Mutating an antibody Fv against ThiS

The target is ThiS from Pseudomonadota, a small sulfur carrier protein of thiamine biosynthesis. The site on it spans strands, loops and part of a helix.

Target sequence: MNISINGEAREFDAPLTLLDLINLLELKGKRIAIEQNGEIVPKSQHGTTFLNEGDVLEMVVAVGGG

Starting Fv: VH: QVQLVQSGAEVKKPGSSVKVSCKASGYTSSGPGIHWVRQAPGQGLEWMGIIGPISGYTYYNQRFKGRVTITADESTSTAYMELSSLRSEDTAVYYCARKDYRGRGLLYWGQGTLVTVSS VL: DIVMTQTPLSLSVTPGQPASISCRSSQSLVSIDGKSNLHWYLQKPGQSPQLLIYKVSNRASGVPDRFSGSGSGTDFTLKISRVEAEDVGVYYCMQTLQNPLTFGQGTKLEIK

Structure prediction before any mutation:
Amino acid sequence: MNISINGEAREFDAPLTLLDLINLLELKGKRIAIEQNGEIVPKSQHGTTFLNEGDVLEMVVAVGGG
Amino acid sequence: QVQLVQSGAEVKKPGSSVKVSCKASGYTSSGPGIHWVRQAPGQGLEWMGIIGPISGYTYYNQRFKGRVTITADESTSTAYMELSSLRSEDTAVYYCARKDYRGRGLLYWGQGTLVTVSS
Amino acid sequence: DIVMTQTPLSLSVTPGQPASISCRSSQSLVSIDGKSNLHWYLQKPGQSPQLLIYKVSNRASGVPDRFSGSGSGTDFTLKISRVEAEDVGVYYCMQTLQNPLTFGQGTKLEIK
Repeated sequence: MNISINGEAREFDAPLTLLDLINLLELKGKRIAIEQNGEIVPKSQHGTTFLNEGDVLEMVVAVGGG
Repeated sequence: QVQLVQSGAEVKKPGSSVKVSCKASGYTSSGPGIHWVRQAPGQGLEWMGIIGPISGYTYYNQRFKGRVTITADESTSTAYMELSSLRSEDTAVYYCARKDYRGRGLLYWGQGTLVTVSS
Repeated sequence: DIVMTQTPLSLSVTPGQPASISCRSSQSLVSIDGKSNLHWYLQKPGQSPQLLIYKVSNRASGVPDRFSGSGSGTDFTLKISRVEAEDVGVYYCMQTLQNPLTFGQGTKLEIK
């Protein structure tokens, strides 16, 4: 399965959820905003939202502002 | 270094089940899922399914859906493939395999487990 | 399912001569990165399959440069410029574009 993350193509095994992706990218515990194919996916849905071949993700990690 | 070590050969009767293990030494928590592929004697390779090591979600080849169960134990880094209602045509070498996360196909393969189903 | 078709299914080659194996897919294997998700494996007698070529033309680590791959979309070719005795075995193409992953039927290479 190939997806785009912030404009860069990456390959992963399916099935894979957004939460799985967060863990694989070592971003667990960080504040992350995710758009999947132009639609915001709330954090509460990361564990139940599957990635599909050709998905376009925009992922933004919040920098700890103080 | 990634290594996949499988359980030993088995001889089974028709109608029974077999469970083959695959220990993925050299990693614990992240990376690609564990794939299962079989090869009947003198035949080609047939993909059976996959389990993701983190989430535990599975995908099975429809040819095996209903008879194949793939599970994993993260604490031991071991995946399992169970095939039920065995028939003589299930006699095959069963492989576990995984990609690297760079997408280079099935790069790492176990040594294979011969399952013989005698009628 | 994506059907992978290899030709020939067997070939017998004099040492030092070239060999060529064709693989066709029932649909395009091109992904969003513009690359085709087609890989080649060699299974030597009594061994597990080993990756030779990934994503059409990239040699896996330790694979001699006499092996090369080409093609795109639905038509792919594996070439061995000079066959050696160690090249004996069965060659498989395999796609990773979508589940289920599928292999070609295999091509048995023998030395004359």

HC and LC mark the binder's heavy and light chains, and residues without either label belong to the target. Numbering is sequential along each chain, with no antibody scheme applied. The site runs from strand residues R10 to F12 through the loop of D13, A14 and P15, flanked by helical D20, N23 and L24 and by a patch around N2, E53 and G54.

All structures and binding effects here are computed predictions, not experimental findings. Each round mutates the reference, meaning the best design so far.

1. Problem: Is the HC S30F + LC I32H variant predicted to be a stronger or weaker binder than the reference? Solution: Weaker, so the starting design stays. In the reference, HC S30 grazes L24, while LC I32 in CDR-L1 rests against N2, I3, S4 and G54. The variant cannot be placed reliably. A polar ring may suit that patch less well than isoleucine, but neither mutation is tested alone.

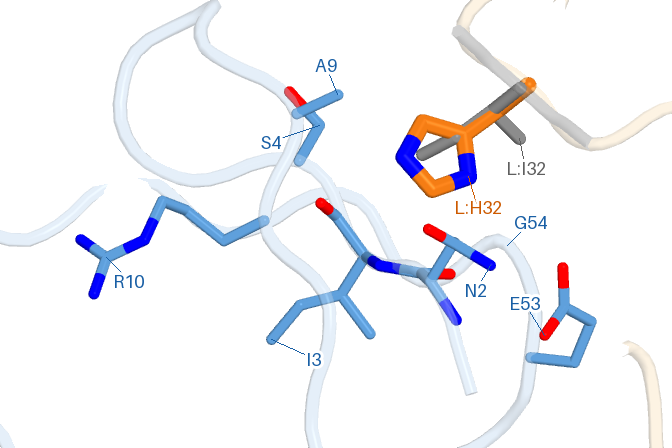
LC I32H laid onto the earlier design's pose near N2, I3, S4 and G54, with the old side chain gray, the new one orange and target residues blue. Only one of the repeated predictions is pictured each time, with dashes for its possible hydrogen bonds; the text counts only contacts that most of the models share.

2. Problem: In the model, does HC D100P undermine what the reference already does well? Solution: No, it builds on it greatly and is carried forward. Neither side chain at this CDR-H3 position touches the target consistently. Elsewhere, HC Y59 gains packing against P15, and HC K99 loses its packing against D13. The benefit seems indirect: proline may stiffen the loop, or removing a negative charge may ease the approach to acidic E11 and D13.

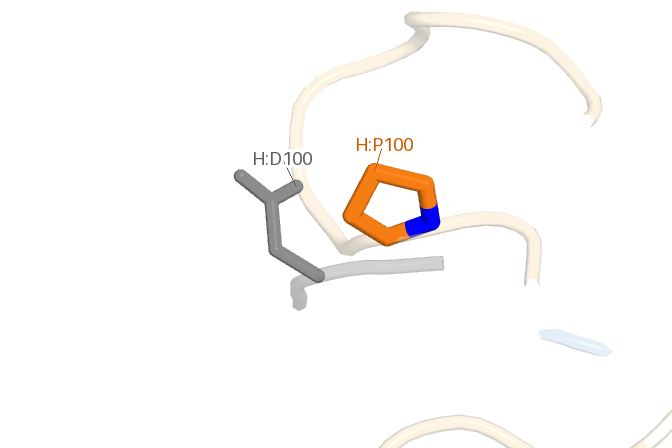
HC D100P, with no target residue close enough to be drawn.

3. Problem: Does HC P32W + HC R102E sacrifice predicted binding strength? Solution: No, predicted strength improves, and both mutations join the reference. HC P32 only brushes D13, whereas tryptophan lies across E11, F12 and D13. HC R102 hardly reaches E11, whereas glutamate contacts R10 and E11, forming a salt bridge with R10 and a hydrogen bond to the E11 backbone. HC K99 regains its packing against D13, and HC P53 leaves L24. Broader coverage and charge pairing could both help, though their shares are unknown.

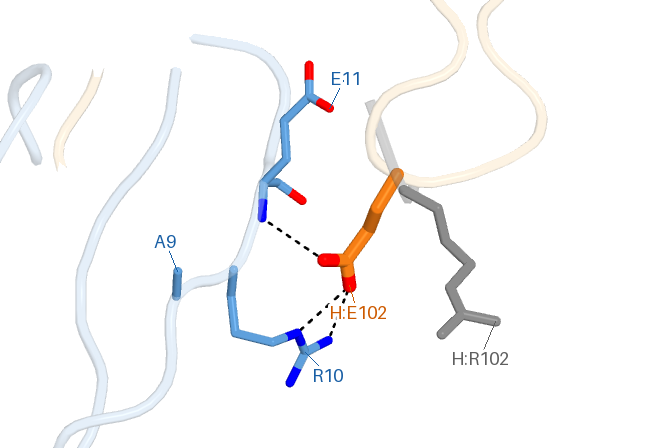
HC R102E beside A9, R10 and E11.

4. Problem: Estimate whether HC I54H + LC N99V improves, impairs or maintains binding. Solution: It is predicted to impair binding severely, and the reference stands. HC I54 sits against helical D20, N23 and L24, and LC N99 hydrogen-bonds to the A14 backbone. No dependable pose emerges for the variant. Valine's side chain cannot make that bond, and histidine may fit the helix poorly, so either could be responsible.

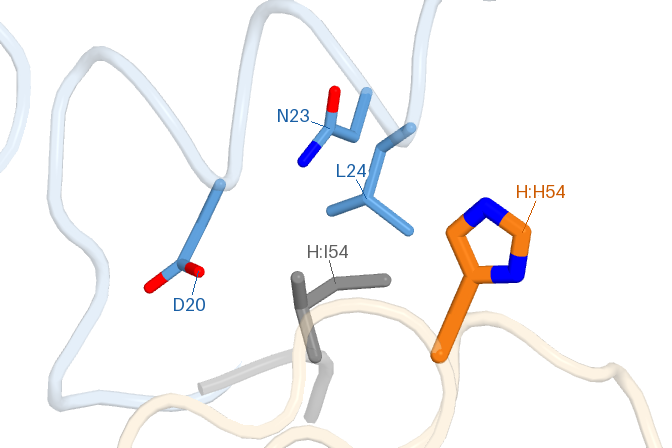
HC I54H beside D20, N23 and L24.

5. Problem: Assess whether LC L97D damages modelled binding. Solution: It does; modelled binding suffers greatly, and the mutation is dropped. Leucine in CDR-L3 leans against E53, while aspartate brings a negative charge close to that acidic side chain. The hydrogen bond from LC S31 to E53 also disappears. Repulsion between the two carboxylates is the likely cause.

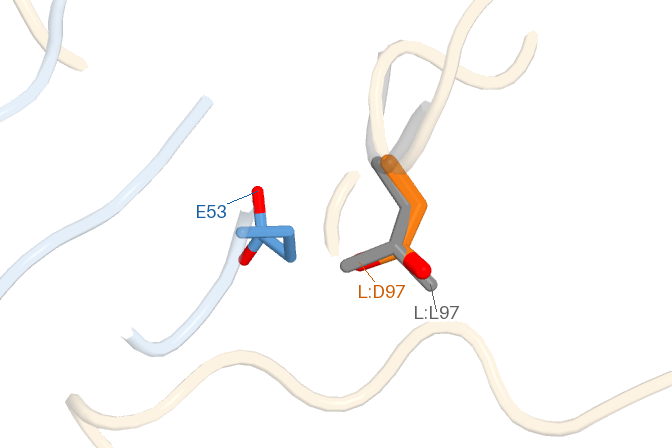
LC L97D beside E53.

6. Problem: True or false: the HC W32I + LC S31E variant is expected to outperform the reference in binding. Solution: False, it is expected to underperform by a wide margin and is set aside. HC W32 covers E11 to D13, while LC S31 touches N2 and hydrogen-bonds to E53. The variant's placement is uncertain. Isoleucine offers less surface than tryptophan, and glutamate may repel E53, but this round cannot separate the effects.

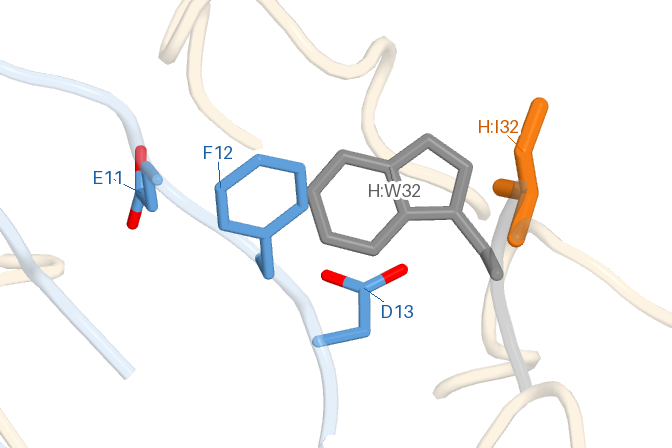
HC W32I beside E11, F12 and D13.

7. Problem: Is the LC S31N variant a stronger or weaker binder than the reference in the model? Solution: It is predicted to be much weaker, so serine stays. Asparagine keeps the contact with N2 but lacks the hydrogen bond to E53. Packing is also lost between LC I32 and G54, LC L97 and E53, and HC K99 and D13, although LC K55 gains a salt bridge with E11. The larger side chain may shift its neighbours out of position.

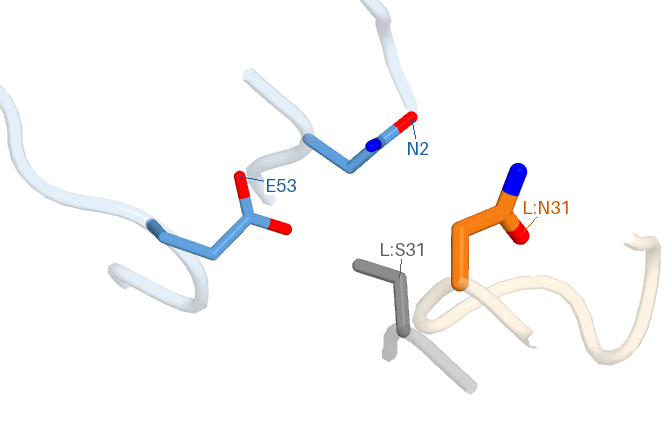
LC S31N beside N2 and E53.

8. Problem: Does HC G103D undermine the reference's predicted hold on the target? Solution: Yes, it undermines the predicted hold severely and is not kept. HC G103 hydrogen-bonds to E11 through its backbone, and the variant has no trustworthy pose. Aspartate may repel E11 or disfavor a loop shape that glycine allows.

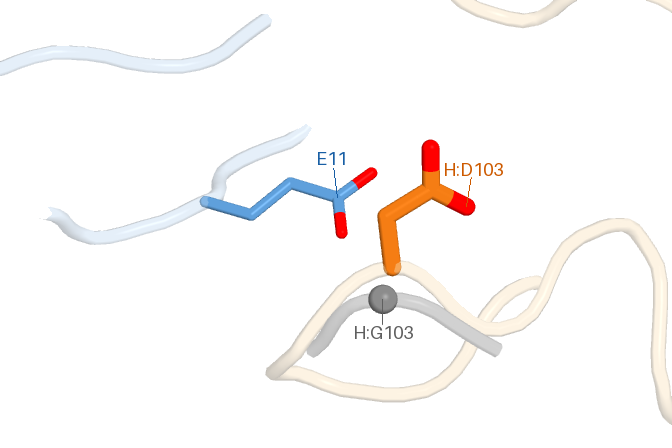
HC G103D laid onto the earlier design's pose near E11.

9. Problem: Does HC G103H + LC I32Q sacrifice computed binding strength? Solution: Yes, computed strength is sacrificed, and the reference is unchanged. HC H103 retains the backbone hydrogen bond to E11, so that bond does not require glycine. LC Q32 still touches G54 and hydrogen-bonds to the backbones of G54 and D55, but gives up isoleucine's packing against N2, I3 and S4. LC S31 also loses its bond to E53. The new polar contacts may not repay the lost packing, though histidine could carry its own cost.

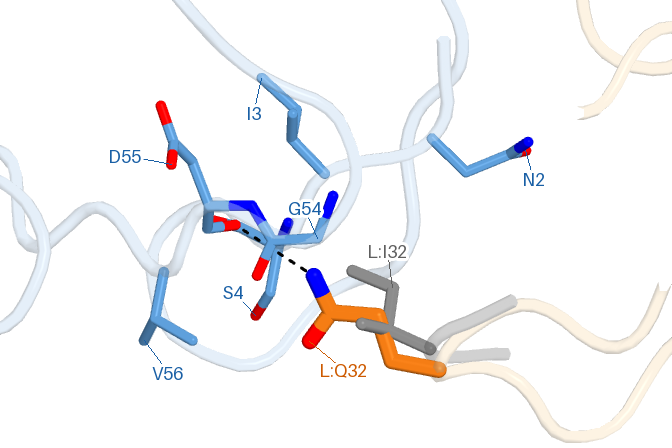
LC I32Q among N2, I3, S4, G54, D55 and V56.

10. Problem: Estimate whether HC G52T improves, impairs or maintains binding. Solution: It is predicted to improve binding, and the variant becomes the reference. Glycine in CDR-H2 scarcely meets P15, whereas threonine nestles against D13, A14 and P15 and hydrogen-bonds to the P15 backbone. A small side chain with a hydroxyl appears to fill a gap beside this loop. That seems to outweigh losing the HC P53 contact with L16 and the LC S31 bond to E53.

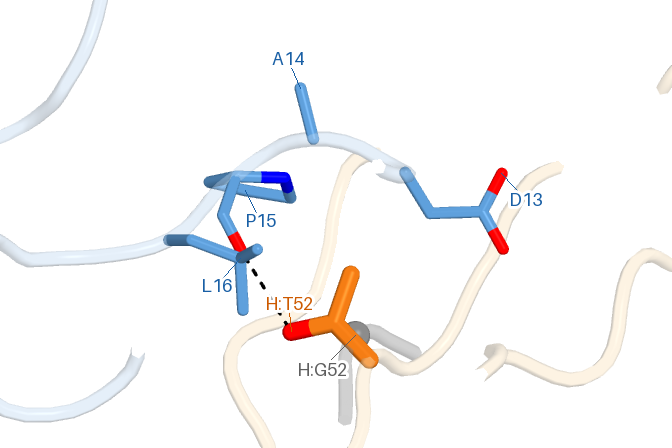
HC G52T beside D13, A14, P15 and L16.

11. Problem: Assess whether LC N99Y damages predicted binding. Solution: It does; predicted binding suffers badly, so asparagine stays. Tyrosine likewise hydrogen-bonds to the A14 backbone and adds packing against A14, while HC S55 loses a backbone hydrogen bond to D20. The bulky ring might tilt the Fv, but the contacts do not explain so large a drop.

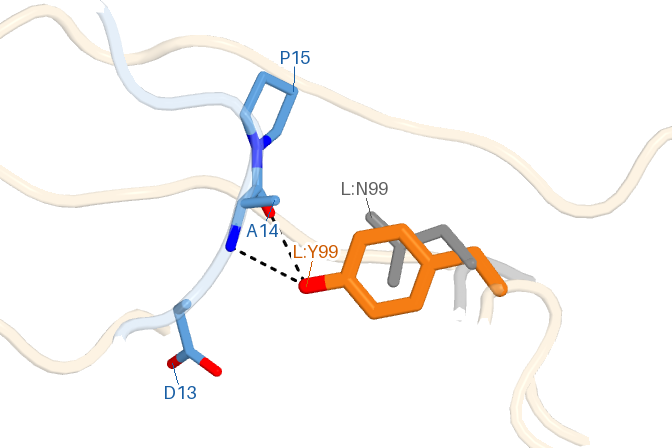
LC N99Y beside D13, A14 and P15.

12. Problem: True or false: the HC H35N + HC K99H variant would outperform the reference in modelled binding. Solution: False, it is predicted to fall far short and is discarded. HC H35 hydrogen-bonds to D13, while HC K99 lies against D13 and forms salt bridges with it and E11. The model cannot settle on a pose for the variant. Histidine, shorter and mostly neutral, probably cannot replace lysine's charge pairing, and asparagine may not reach D13. Either loss could dominate.

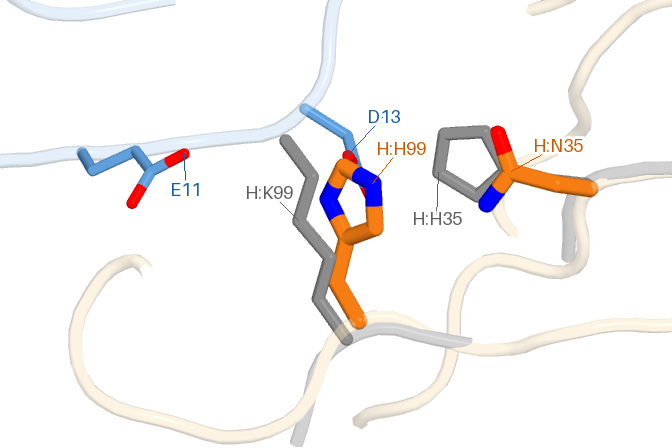
HC H35N + HC K99H laid onto the earlier design's pose near E11 and D13.

13. Problem: Is the HC G33L + HC Y57F variant expected to be a stronger or weaker binder than the reference? Solution: Far weaker by prediction, and neither mutation is kept. The HC G33 backbone hydrogen-bonds to D13, and HC Y57 rests on P15, T17 and F50. The variant's contacts cannot be assigned reliably. Phenylalanine keeps the aromatic ring, so crowding by leucine is the more natural suspect, although the missing hydroxyl may also matter.

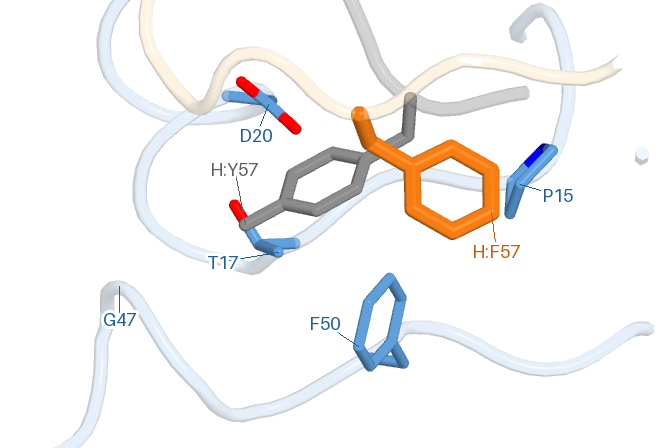
HC Y57F among P15, T17, D20, G47 and F50.

14. Problem: In the model, does LC L97R undermine what the reference already does well? Solution: No, it roughly keeps pace, and the reference retains leucine. Arginine lies against E53 as leucine does, with no salt bridge evident, and HC P53 gains contact with L24. Its aliphatic stem may stand in for leucine. Together with round 5, this suggests that the position accepts a positive charge much more readily than a negative one.

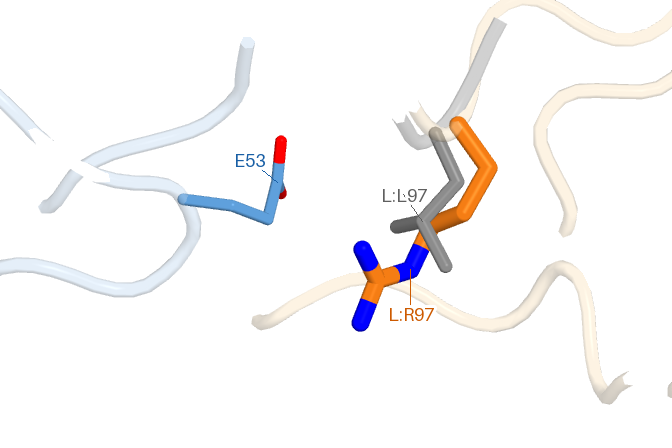
LC L97R beside E53.

15. Problem: Does HC G33A sacrifice predicted binding strength? Solution: Yes, a great deal of predicted strength is lost, so glycine stays. HC G33 makes a backbone hydrogen bond to D13, and adding just a methyl group leaves the complex without a reliable pose. The position probably needs glycine's small size or backbone freedom, which also fits round 13.

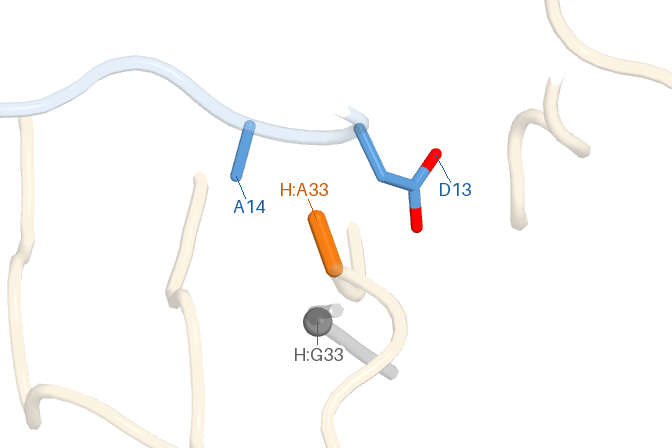
HC G33A beside D13 and A14.

16. Problem: Estimate whether HC H35R + HC T52L improves, impairs or maintains binding. Solution: It is expected to impair binding greatly, and the reference stands. HC H35 hydrogen-bonds to D13, and HC T52 fits along D13 to P15, bonding to the P15 backbone. How the variant would sit is unclear. Arginine may be too long despite its complementary charge, and leucine adds bulk while removing the hydroxyl, but neither effect is isolated.

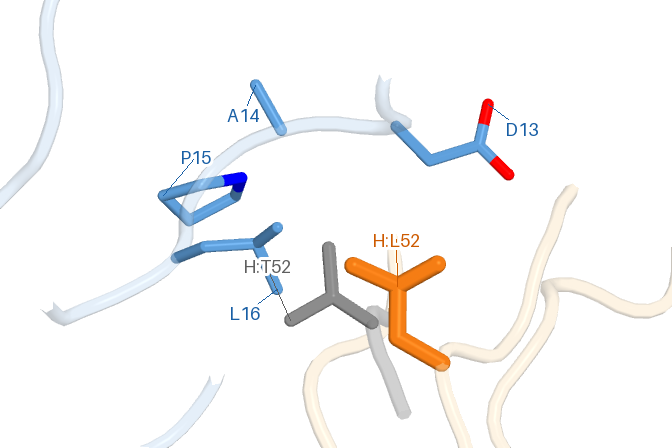
HC T52L beside D13, A14, P15 and L16.

The best design overall is the reference from round 10, carrying HC P32W + HC G52T + HC D100P + HC R102E. It is predicted to bind far better than the starting Fv, and its interface is modelled with confidence.

Final Fv: VH: QVQLVQSGAEVKKPGSSVKVSCKASGYTSSGWGIHWVRQAPGQGLEWMGIITPISGYTYYNQRFKGRVTITADESTSTAYMELSSLRSEDTAVYYCARKPYEGRGLLYWGQGTLVTVSS VL: DIVMTQTPLSLSVTPGQPASISCRSSQSLVSIDGKSNLHWYLQKPGQSPQLLIYKVSNRASGVPDRFSGSGSGTDFTLKISRVEAEDVGVYYCMQTLQNPLTFGQGTKLEIK

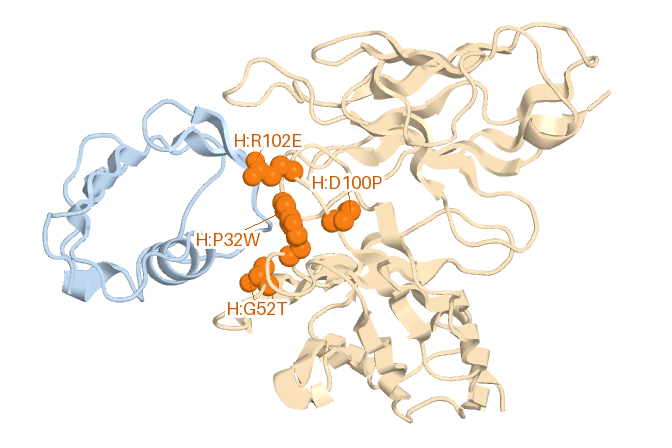
The whole final complex, with the target pale blue, the binder pale orange and the side chains that differ from the start as orange spheres.

The predictions favor a binder built around D13 and its neighbours. HC G33 and HC H35 supply hydrogen bonds to D13, HC I50 packs beside it, and positively charged HC K99 pairs with both D13 and E11. Around this core, they favor a small hydroxyl-bearing residue at HC 52, proline at HC 100, and the jointly tested combination of a broad aromatic at HC 32 with an acid at HC 102 facing R10.

At the edges, the favored design keeps aliphatic HC I54 on the helix, aromatic HC Y57 and HC Y59 on P15, small LC S31 and hydrophobic LC I32 near N2, and compact, polar LC N99 at the A14 backbone. Either leucine or arginine serves at LC 97.

The predictions argue against acids at LC 97 and HC 103, which face E53 and E11, against even a small side chain at HC 33, and against added bulk at LC 31 or LC 99. Replacing HC H35 or HC K99 also looks risky, although that evidence comes only from paired mutations.